The surface this nanobody covers is a largely hydrophobic helical face, with the end of another helix and a short loop along one edge. It belongs to an excisionase-family DNA binding domain-containing protein from Actinomycetes. All structures and binding effects here are computed, and none has been measured.

Target: MTQMAQPARVLYAVTEAMAMLNLSRSQIYELIRSDRLLTVTVGRRRLVPAESITAYVARLVAEAGHGHAA

Starting nanobody: DVQLVESGGGSVQAGGSLRLSCAASGRTSSIWVMAWFRQAPGKEREFVVAIIRSVGLASYADSVKGRFTISVDNAKDTVYLQMNSLKPEDTAVYYCAAFIRYRRTGEIVYYWGLGTQVTVSS

Co-folded model of the target and the binder:
Amino acid sequence: MTQMAQPARVLYAVTEAMAMLNLSRSQIYELIRSDRLLTVTVGRRRLVPAESITAYVARLVAEAGHGHAA
Amino acid sequence: DVQLVESGGGSVQAGGSLRLSCAASGRTSSIWVMAWFRQAPGKEREFVVAIIRSVGLASYADSVKGRFTISVDNAKDTVYLQMNSLKPEDTAVYYCAAFIRYRRTGEIVYYWGLGTQVTVSS
């Protein structure tokens, strides 16, 4: 039987995303402005989908690895 | 100031399983992402998986989705890669990577392990 991960939350507050990504508020809003981190609005709240967080991380990590062919 | 040591590589027949470990040491408190890459002879190094250690959220390459599972033990600063249903195409040197972001400066630093060989025979 494979180990099962608990379901992750689907939406995070901007402050939670800041902690997860180790970014300041100004840094995370720059990612949002540049469409590097997609968000949704629910009522008056800006929220960050888990998929946006993992997609950003995957791109960042893959770019580092692919740049070193030798 | 981070060292990464991979272990758990070896030889296995197709359909088999292996579990890789990557232990981080040094200034590990700032590591927010750990990842695995792999490189087969004559090919470019490719992304396998990354995990955000604080919450366990992971993103997998399509080629390994459903067969590989990453987990993290934050008490030991170690990540694991469970590799099931292995195929000859999974044969490669597997590298662990750690990502540190210095919050005050925004600087991102990457550290790489030396790699561990995985060989899958048909």
């Amino acid at each position: 039987m494979t180990q099962m991960a608990q379901p992750a939350r689907v939406l995070y507050a901007v402050t939670e995303a800041m902690a997860m990504l180790n970014l300041s508020r100004s840094q995370i809003y720059e990612l949002i402005r540049s469409d590097r981190l997609l968000t949704v609005t629910v009522g008056r709240r800006r929220l960050v989908p888990a998929e946006s967080i993992t997609a950003y991380v995957a791109r960042l990590v893959a770019e580092a690895g692919h740049g070193h062919a030798a | 100031d981070v060292q990464l040591v991979e272990s758990g590589g070896g030889s296995v027949q197709a359909g088999g399983s292996l579990r890789l470990s990557c232990a981080a040491s040094g200034r590990t408190s700032s590591i927010w992402v750990m990842a695995w890459f792999r490189q087969a002879p004559g090919k470019e190094r490719e992304f396998v998986v990354a995990i955000i250690r604080s919450v366990g959220l992971a993103s997998y390459a399509d080629s390994v989705k459903g067969r590989f599972t990453i987990s993290v033990d934050n008490a030991k600063d170690t990540v694991y890669l469970q590799m099931n249903s292995l195929k000859p195409e999974d044969t490669a040197v597997y590298y662990c990577a750690a990502f540190i972001r210095y919050r005050r400066t925004g600087e991102i630093v990457y550290y790489w392990g030396l790699g561990t060989q995985v060989t899958v025979s048909s």

Numbering runs sequentially along each chain, not by an antibody scheme. Mutations are always in the binder.

## S59Q + R104G + E107K

Binder S59, in CDR2, rests against target T54, while R104 and E107, in CDR3, have no steady contacts. The sequence containing all three mutations is predicted to bind more tightly and becomes the best design so far.

Q59 hydrogen-bonds to T54 and reaches target A58, the G104 backbone bonds to target Q27, and K107 stays free. Binder Y110 also picks up target H68. Glutamine's reach and glycine's flexibility may both help, but the credit can't be divided.

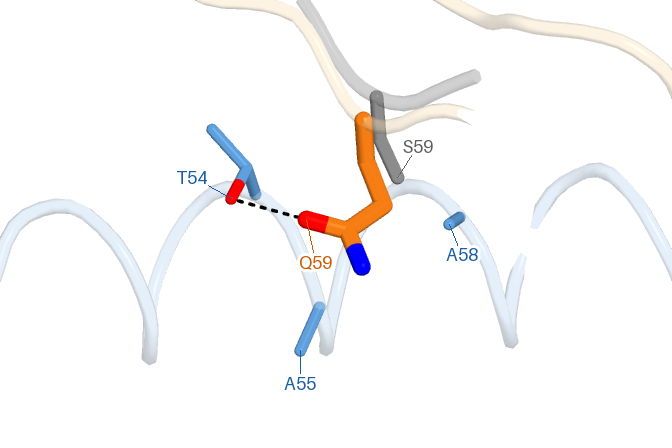
S59Q beside target T54, A55 and A58, with the old side chain gray, the new one orange and the target's residues blue. These views use one predicted model apiece and draw its polar contacts as dashes; the text goes by what most predictions agree on, which may be fewer bonds.

## R101V

Binder R101, in CDR3, hydrogen-bonds to target Y56 and the L21 backbone, touches L23, and bonds through its own backbone to N22. The predicted outcome of R101V is a loss of binding.

Valine keeps only the interactions with N22, and binder Y110 leaves H68. A short side chain with no hydrogen-bond donor probably can't bridge the target's loop and helix as arginine does.

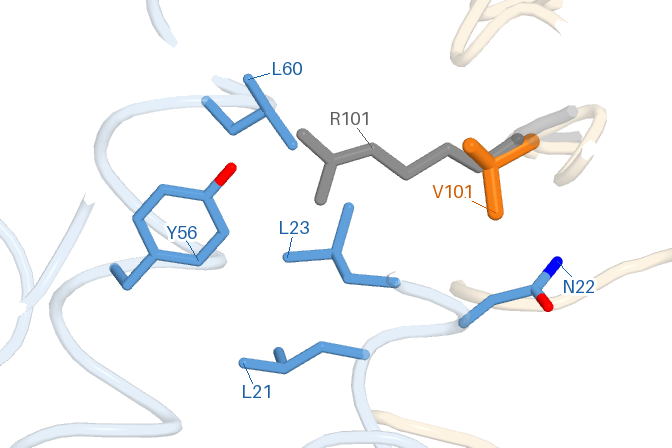
R101V with target L21, N22, L23 and Y56.

## A58Y + R101W

Binder A58, in CDR2, only grazes target T54, while R101 bridges L21 and Y56. Once both are mutated, the modelled interaction is undermined.

Y58 touches target A5, and W101 lies against M20, L21 and N22 without arginine's hydrogen bonds. Binder R103 also loses its contact with N22. Added bulk seems a poor trade for those bonds, though either mutation could contribute.

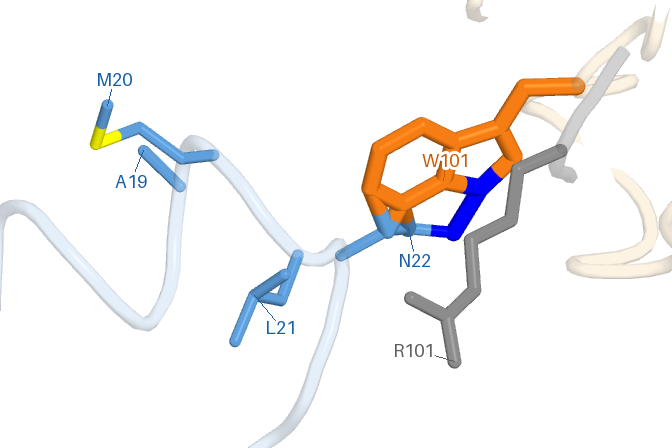
R101W near target M20, L21 and N22, with the old binder laid onto the new pose.

## T105D

Binder T105, in CDR3, sits just within reach of target Q27. Carrying T105D, the binder is expected to hold the target about as well as the best design so far, which stays unchanged.

Aspartate is equally peripheral, which may explain why its charge is tolerated. A hydrogen bond appears between binder E44 and target H66, with no clear benefit.

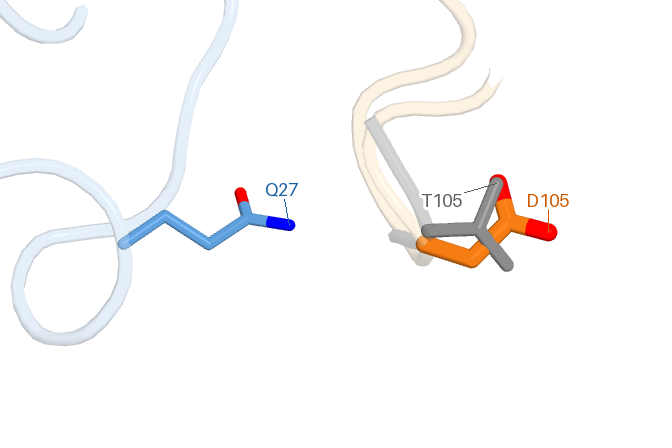
T105D beside target Q27.

## I108V

Binder I108, in CDR3, leans on target L60. I'd call I108V neutral for predicted binding, and it is not kept.

Valine still reaches L60, so this hydrophobic contact apparently survives a slightly smaller side chain.

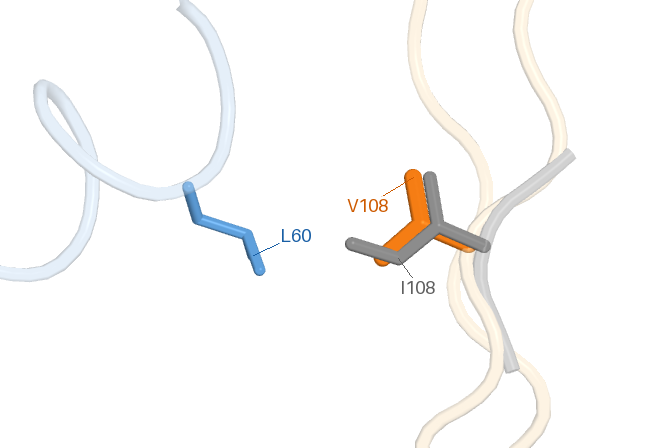
I108V against target L60.

## R101D

This variant reverses the charge of the arginine that engages target L21, N22, L23 and Y56. With R101D, the complex is predicted to be less stable.

Aspartate only brushes N22. It is short and cannot donate a side-chain hydrogen bond to a backbone carbonyl, which likely explains the loss.

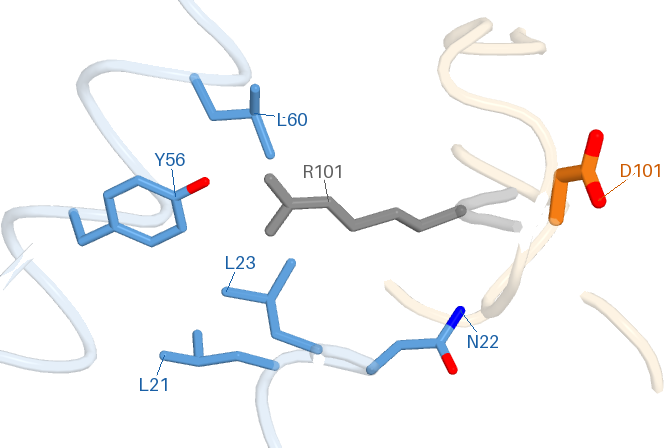
R101D with target L21, N22, L23 and Y56.

## F99L + R101E

Binder F99, in CDR3, covers target V61, and R101 holds the loop around N22. The sequence containing both mutations is predicted to bind far more loosely.

L99 still meets V61, but E101 merely touches N22. Binder R103 loses N22, and Y110 loses H68. Glutamate's missing hydrogen bonds are a likely cause, and the smaller residue at 99 may add to the cost.

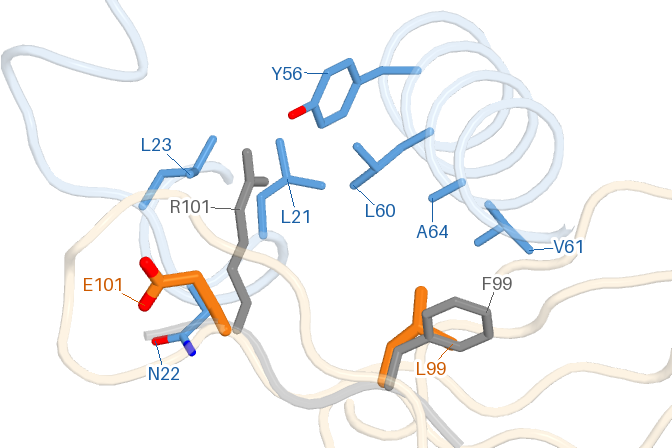
F99L + R101E with target L21, N22, Y56 and V61.

## A58S + Q59Y + F99V

Binder A58 skims target T54, Q59 bonds to T54 and touches target A58, and F99 covers V61. The computed outcome of mutating all three is a large loss.

The binder shifts on the target. S58 remains marginal, Y59 keeps both neighbors but lacks the hydrogen bond, and V99 hardly reaches L60 or V61. Binder Y110 trades H68 for a bond to the L60 backbone. Thinner packing and the lost T54 bond could both matter.

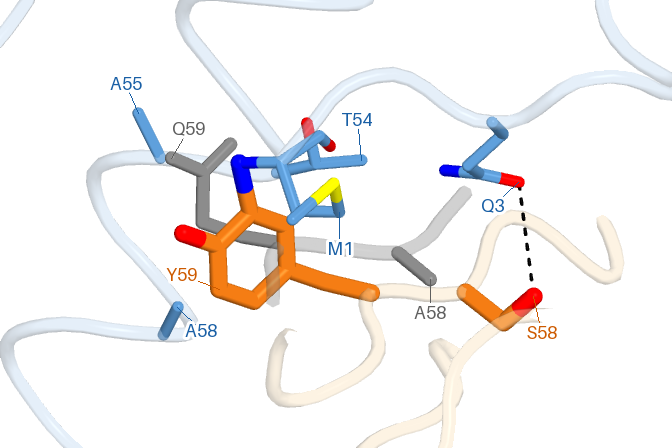
A58S + Q59Y near target T54, A55 and A58.

## I52Q + T105H

Binder I52, in CDR2, sits against target V57, and T105 is at the fringe of Q27. Once both are mutated, the predicted interaction is severely weakened.

The binder can't be placed reliably, so there are no new contacts to interpret. A polar glutamine on the hydrophobic face is a plausible culprit, but histidine can't be ruled out.

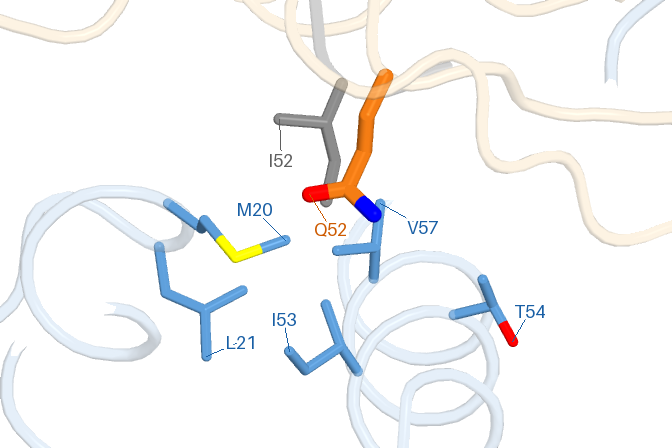
I52Q with target M20, L21 and V57.

## Y110K

Binder Y110, in CDR3, touches target A64 and H68, where the helix ends. Carrying Y110K, the binder forms a stronger modelled interaction, making this the best design so far.

Lysine gives up H68 but stays against A64 and hydrogen-bonds to its backbone. The last turn of a helix exposes carbonyl oxygens, which probably suit a positively charged donor.

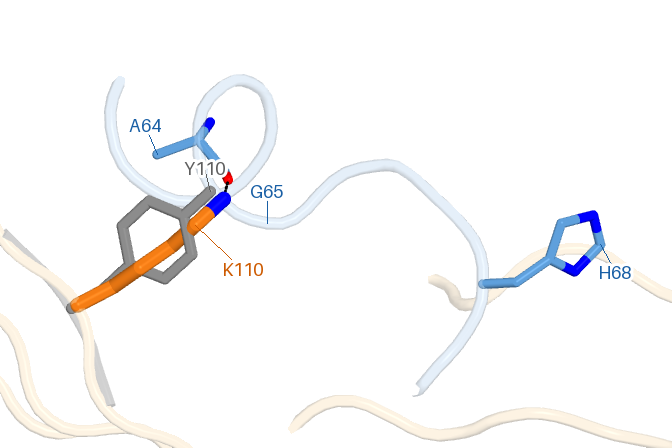
Y110K beside target A64, G65 and H68.

## W32Y + R101I + R103S

Binder W32, in CDR1, bonds to the target's M20 backbone and covers L21, V57 and L60. R101 bridges L21 and Y56, and R103 touches N22. I'd call this combination a loser for predicted binding.

Y32 and S103 touch only N22, and I101 keeps just its backbone bond to that residue. Tryptophan's broad packing and arginine's side-chain bonds vanish together, so either could explain the result.

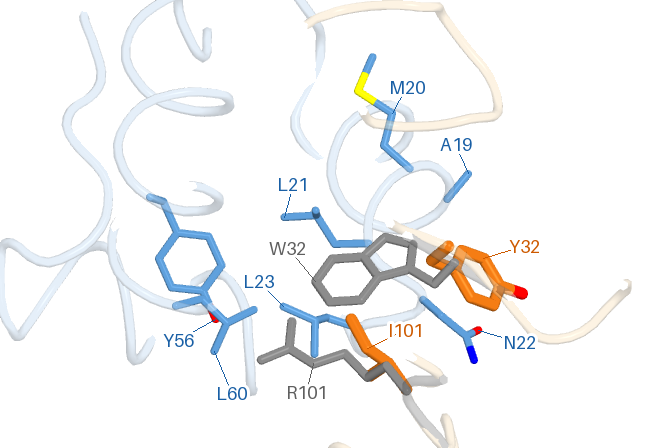
W32Y + R101I with target M20, L21, N22 and Y56.

## R101L

Here leucine replaces the arginine spanning target L21, N22, L23 and Y56. If the binder acquires R101L, the complex is expected to be less stable.

Only the backbone bond to N22 survives at this position. Binder V33, L57 and Q59 gain contacts with target V61, A50 and A55 respectively, but these don't appear to replace arginine's polar network.

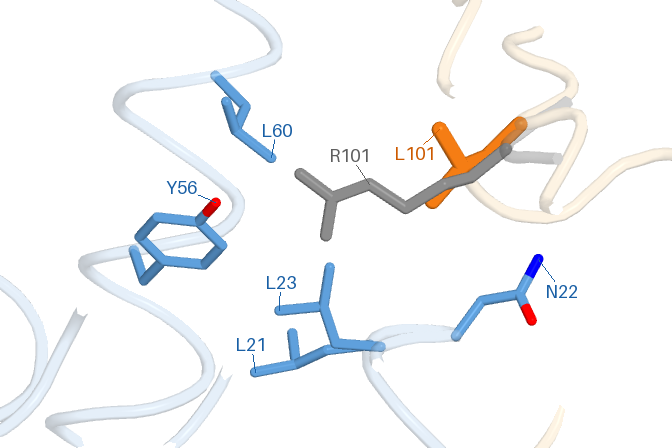
R101L with target L21, N22, L23 and Y56.

## W32Y + V33A + R101L

In CDR1, binder W32 covers target L21, V57 and L60, and V33 adds to the packing at V57. R101 anchors the nearby loop. The sequence containing these mutations is predicted to bind much more loosely.

No trustworthy placement emerges. Since R101L alone costs less, shrinking the CDR1 pair probably does further damage.

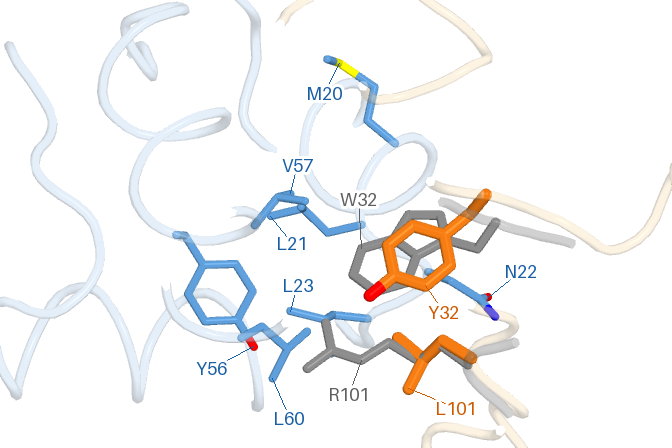
W32Y + R101L with target M20, L21, Y56, V57 and L60.

## Q59S + R101L + R103S

Binder Q59 bonds to target T54 and touches target A58, while R101 and R103 both meet N22. The predicted outcome for engagement is a large loss.

S59 touches T54 without bonding, L101 merely rests on N22, and S103 has no lasting contact. This too fares worse than R101L alone, suggesting that one or both serines add to the cost.

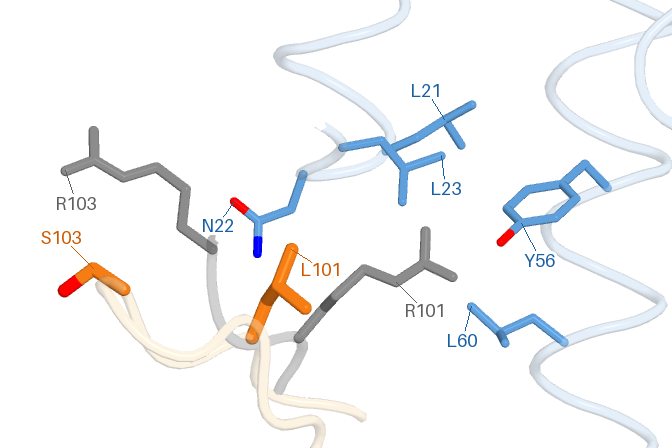
R101L + R103S with target L21, N22, L23 and Y56.

## I52L + R103K + T105A

Binder I52 touches target V57, R103 touches N22, and the T105 backbone now bonds to Q27. Once all three are mutated, the modelled interaction stays about level with the best design so far, and the mutations are left behind.

L52 meets target M20 instead, while K103 and A105 only graze their partners. Binder V33 gains V61, and G104 forms a backbone-to-backbone bond with N22. Gains and losses may simply cancel.

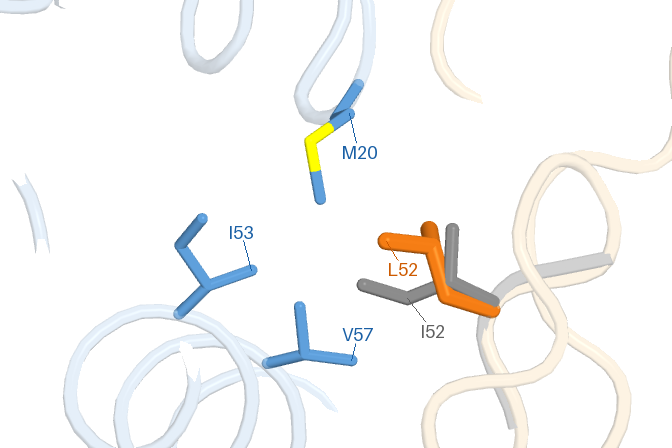
I52L among target M20, I53 and V57.

## R103P + I108L

Binder R103 lies against target N22, and I108 against L60. Carrying both mutations, the binder is predicted to interact more strongly, and this becomes the best design so far.

P103 only brushes N22 and L108 keeps L60, so the contacts don't explain the gain. Proline may stiffen CDR3, or leucine may fit more snugly.

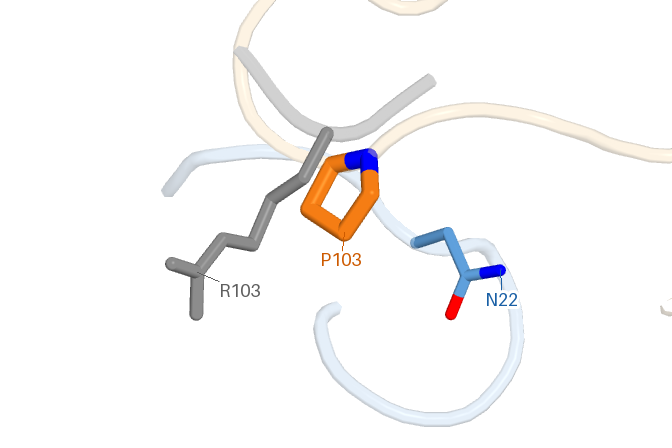
R103P beside target N22.

## R101Y

Binder R101 still bonds to target L21, N22 and Y56 and touches L23. I'd call R101Y a setback for predicted binding.

Tyrosine touches N22 and L23 but makes none of those bonds. Binder R45 also loses its bond to the target's G65 backbone, and G104 its bond to Q27. A rigid ring apparently can't reproduce arginine's geometry, even with a hydroxyl.

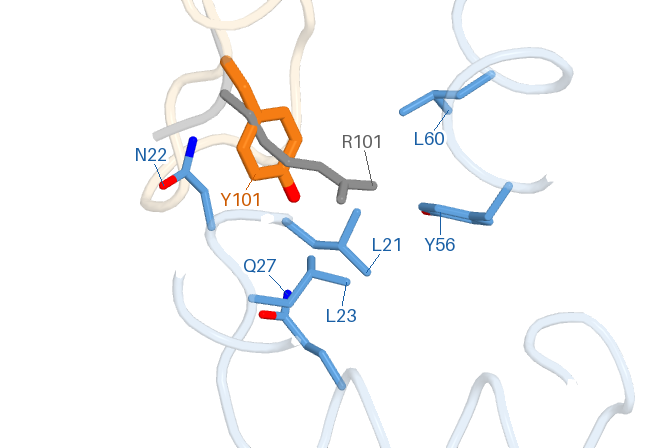
R101Y with target L21, N22, L23, Q27 and Y56.

## What this target wants

The best design overall carries S59Q + R103P + R104G + E107K + I108L + Y110K. It is predicted to bind far better than the start, with a confidently modelled interface.

Final nanobody: DVQLVESGGGSVQAGGSLRLSCAASGRTSSIWVMAWFRQAPGKEREFVVAIIRSVGLAQYADSVKGRFTISVDNAKDTVYLQMNSLKPEDTAVYYCAAFIRYPGTGKLVKYWGLGTQVTVSS

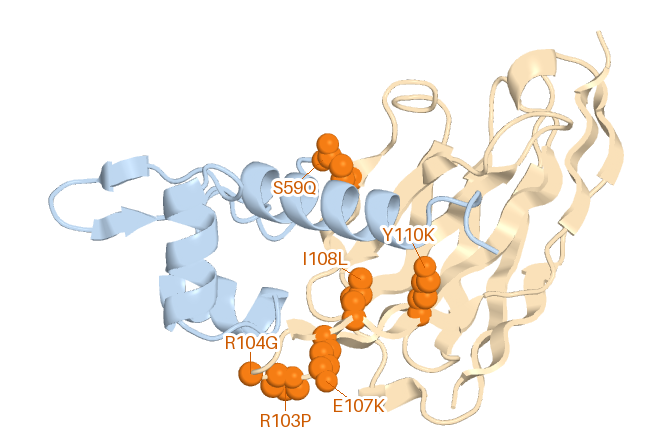
The whole final complex, with the target pale blue, the binder pale orange and the side chains that differ from the start as orange spheres.

The predictions favor hydrophobic side chains over target M20, L21, V57, L60 and V61. Binder W32, V33, I52, F99 and L108 supply them, alongside the unmutated framework residues F37 and F47. Position 108 accepts different aliphatic residues. Variants that shrink 32 or 99, or make 52 polar, fare worse, though each also carries other mutations.

Around that patch, the predictions favor well-placed hydrogen-bond donors in the binder: arginine at 101 for target L21 and Y56, lysine at 110 for the A64 backbone and, less certainly, glutamine at 59 for T54. Positions 103 to 105 look more adaptable, with proline at 103 and glycine at 104 in the best design. The clearest thing to avoid is replacing R101, since every variant with an aliphatic, aromatic or acidic residue there is predicted to bind more weakly.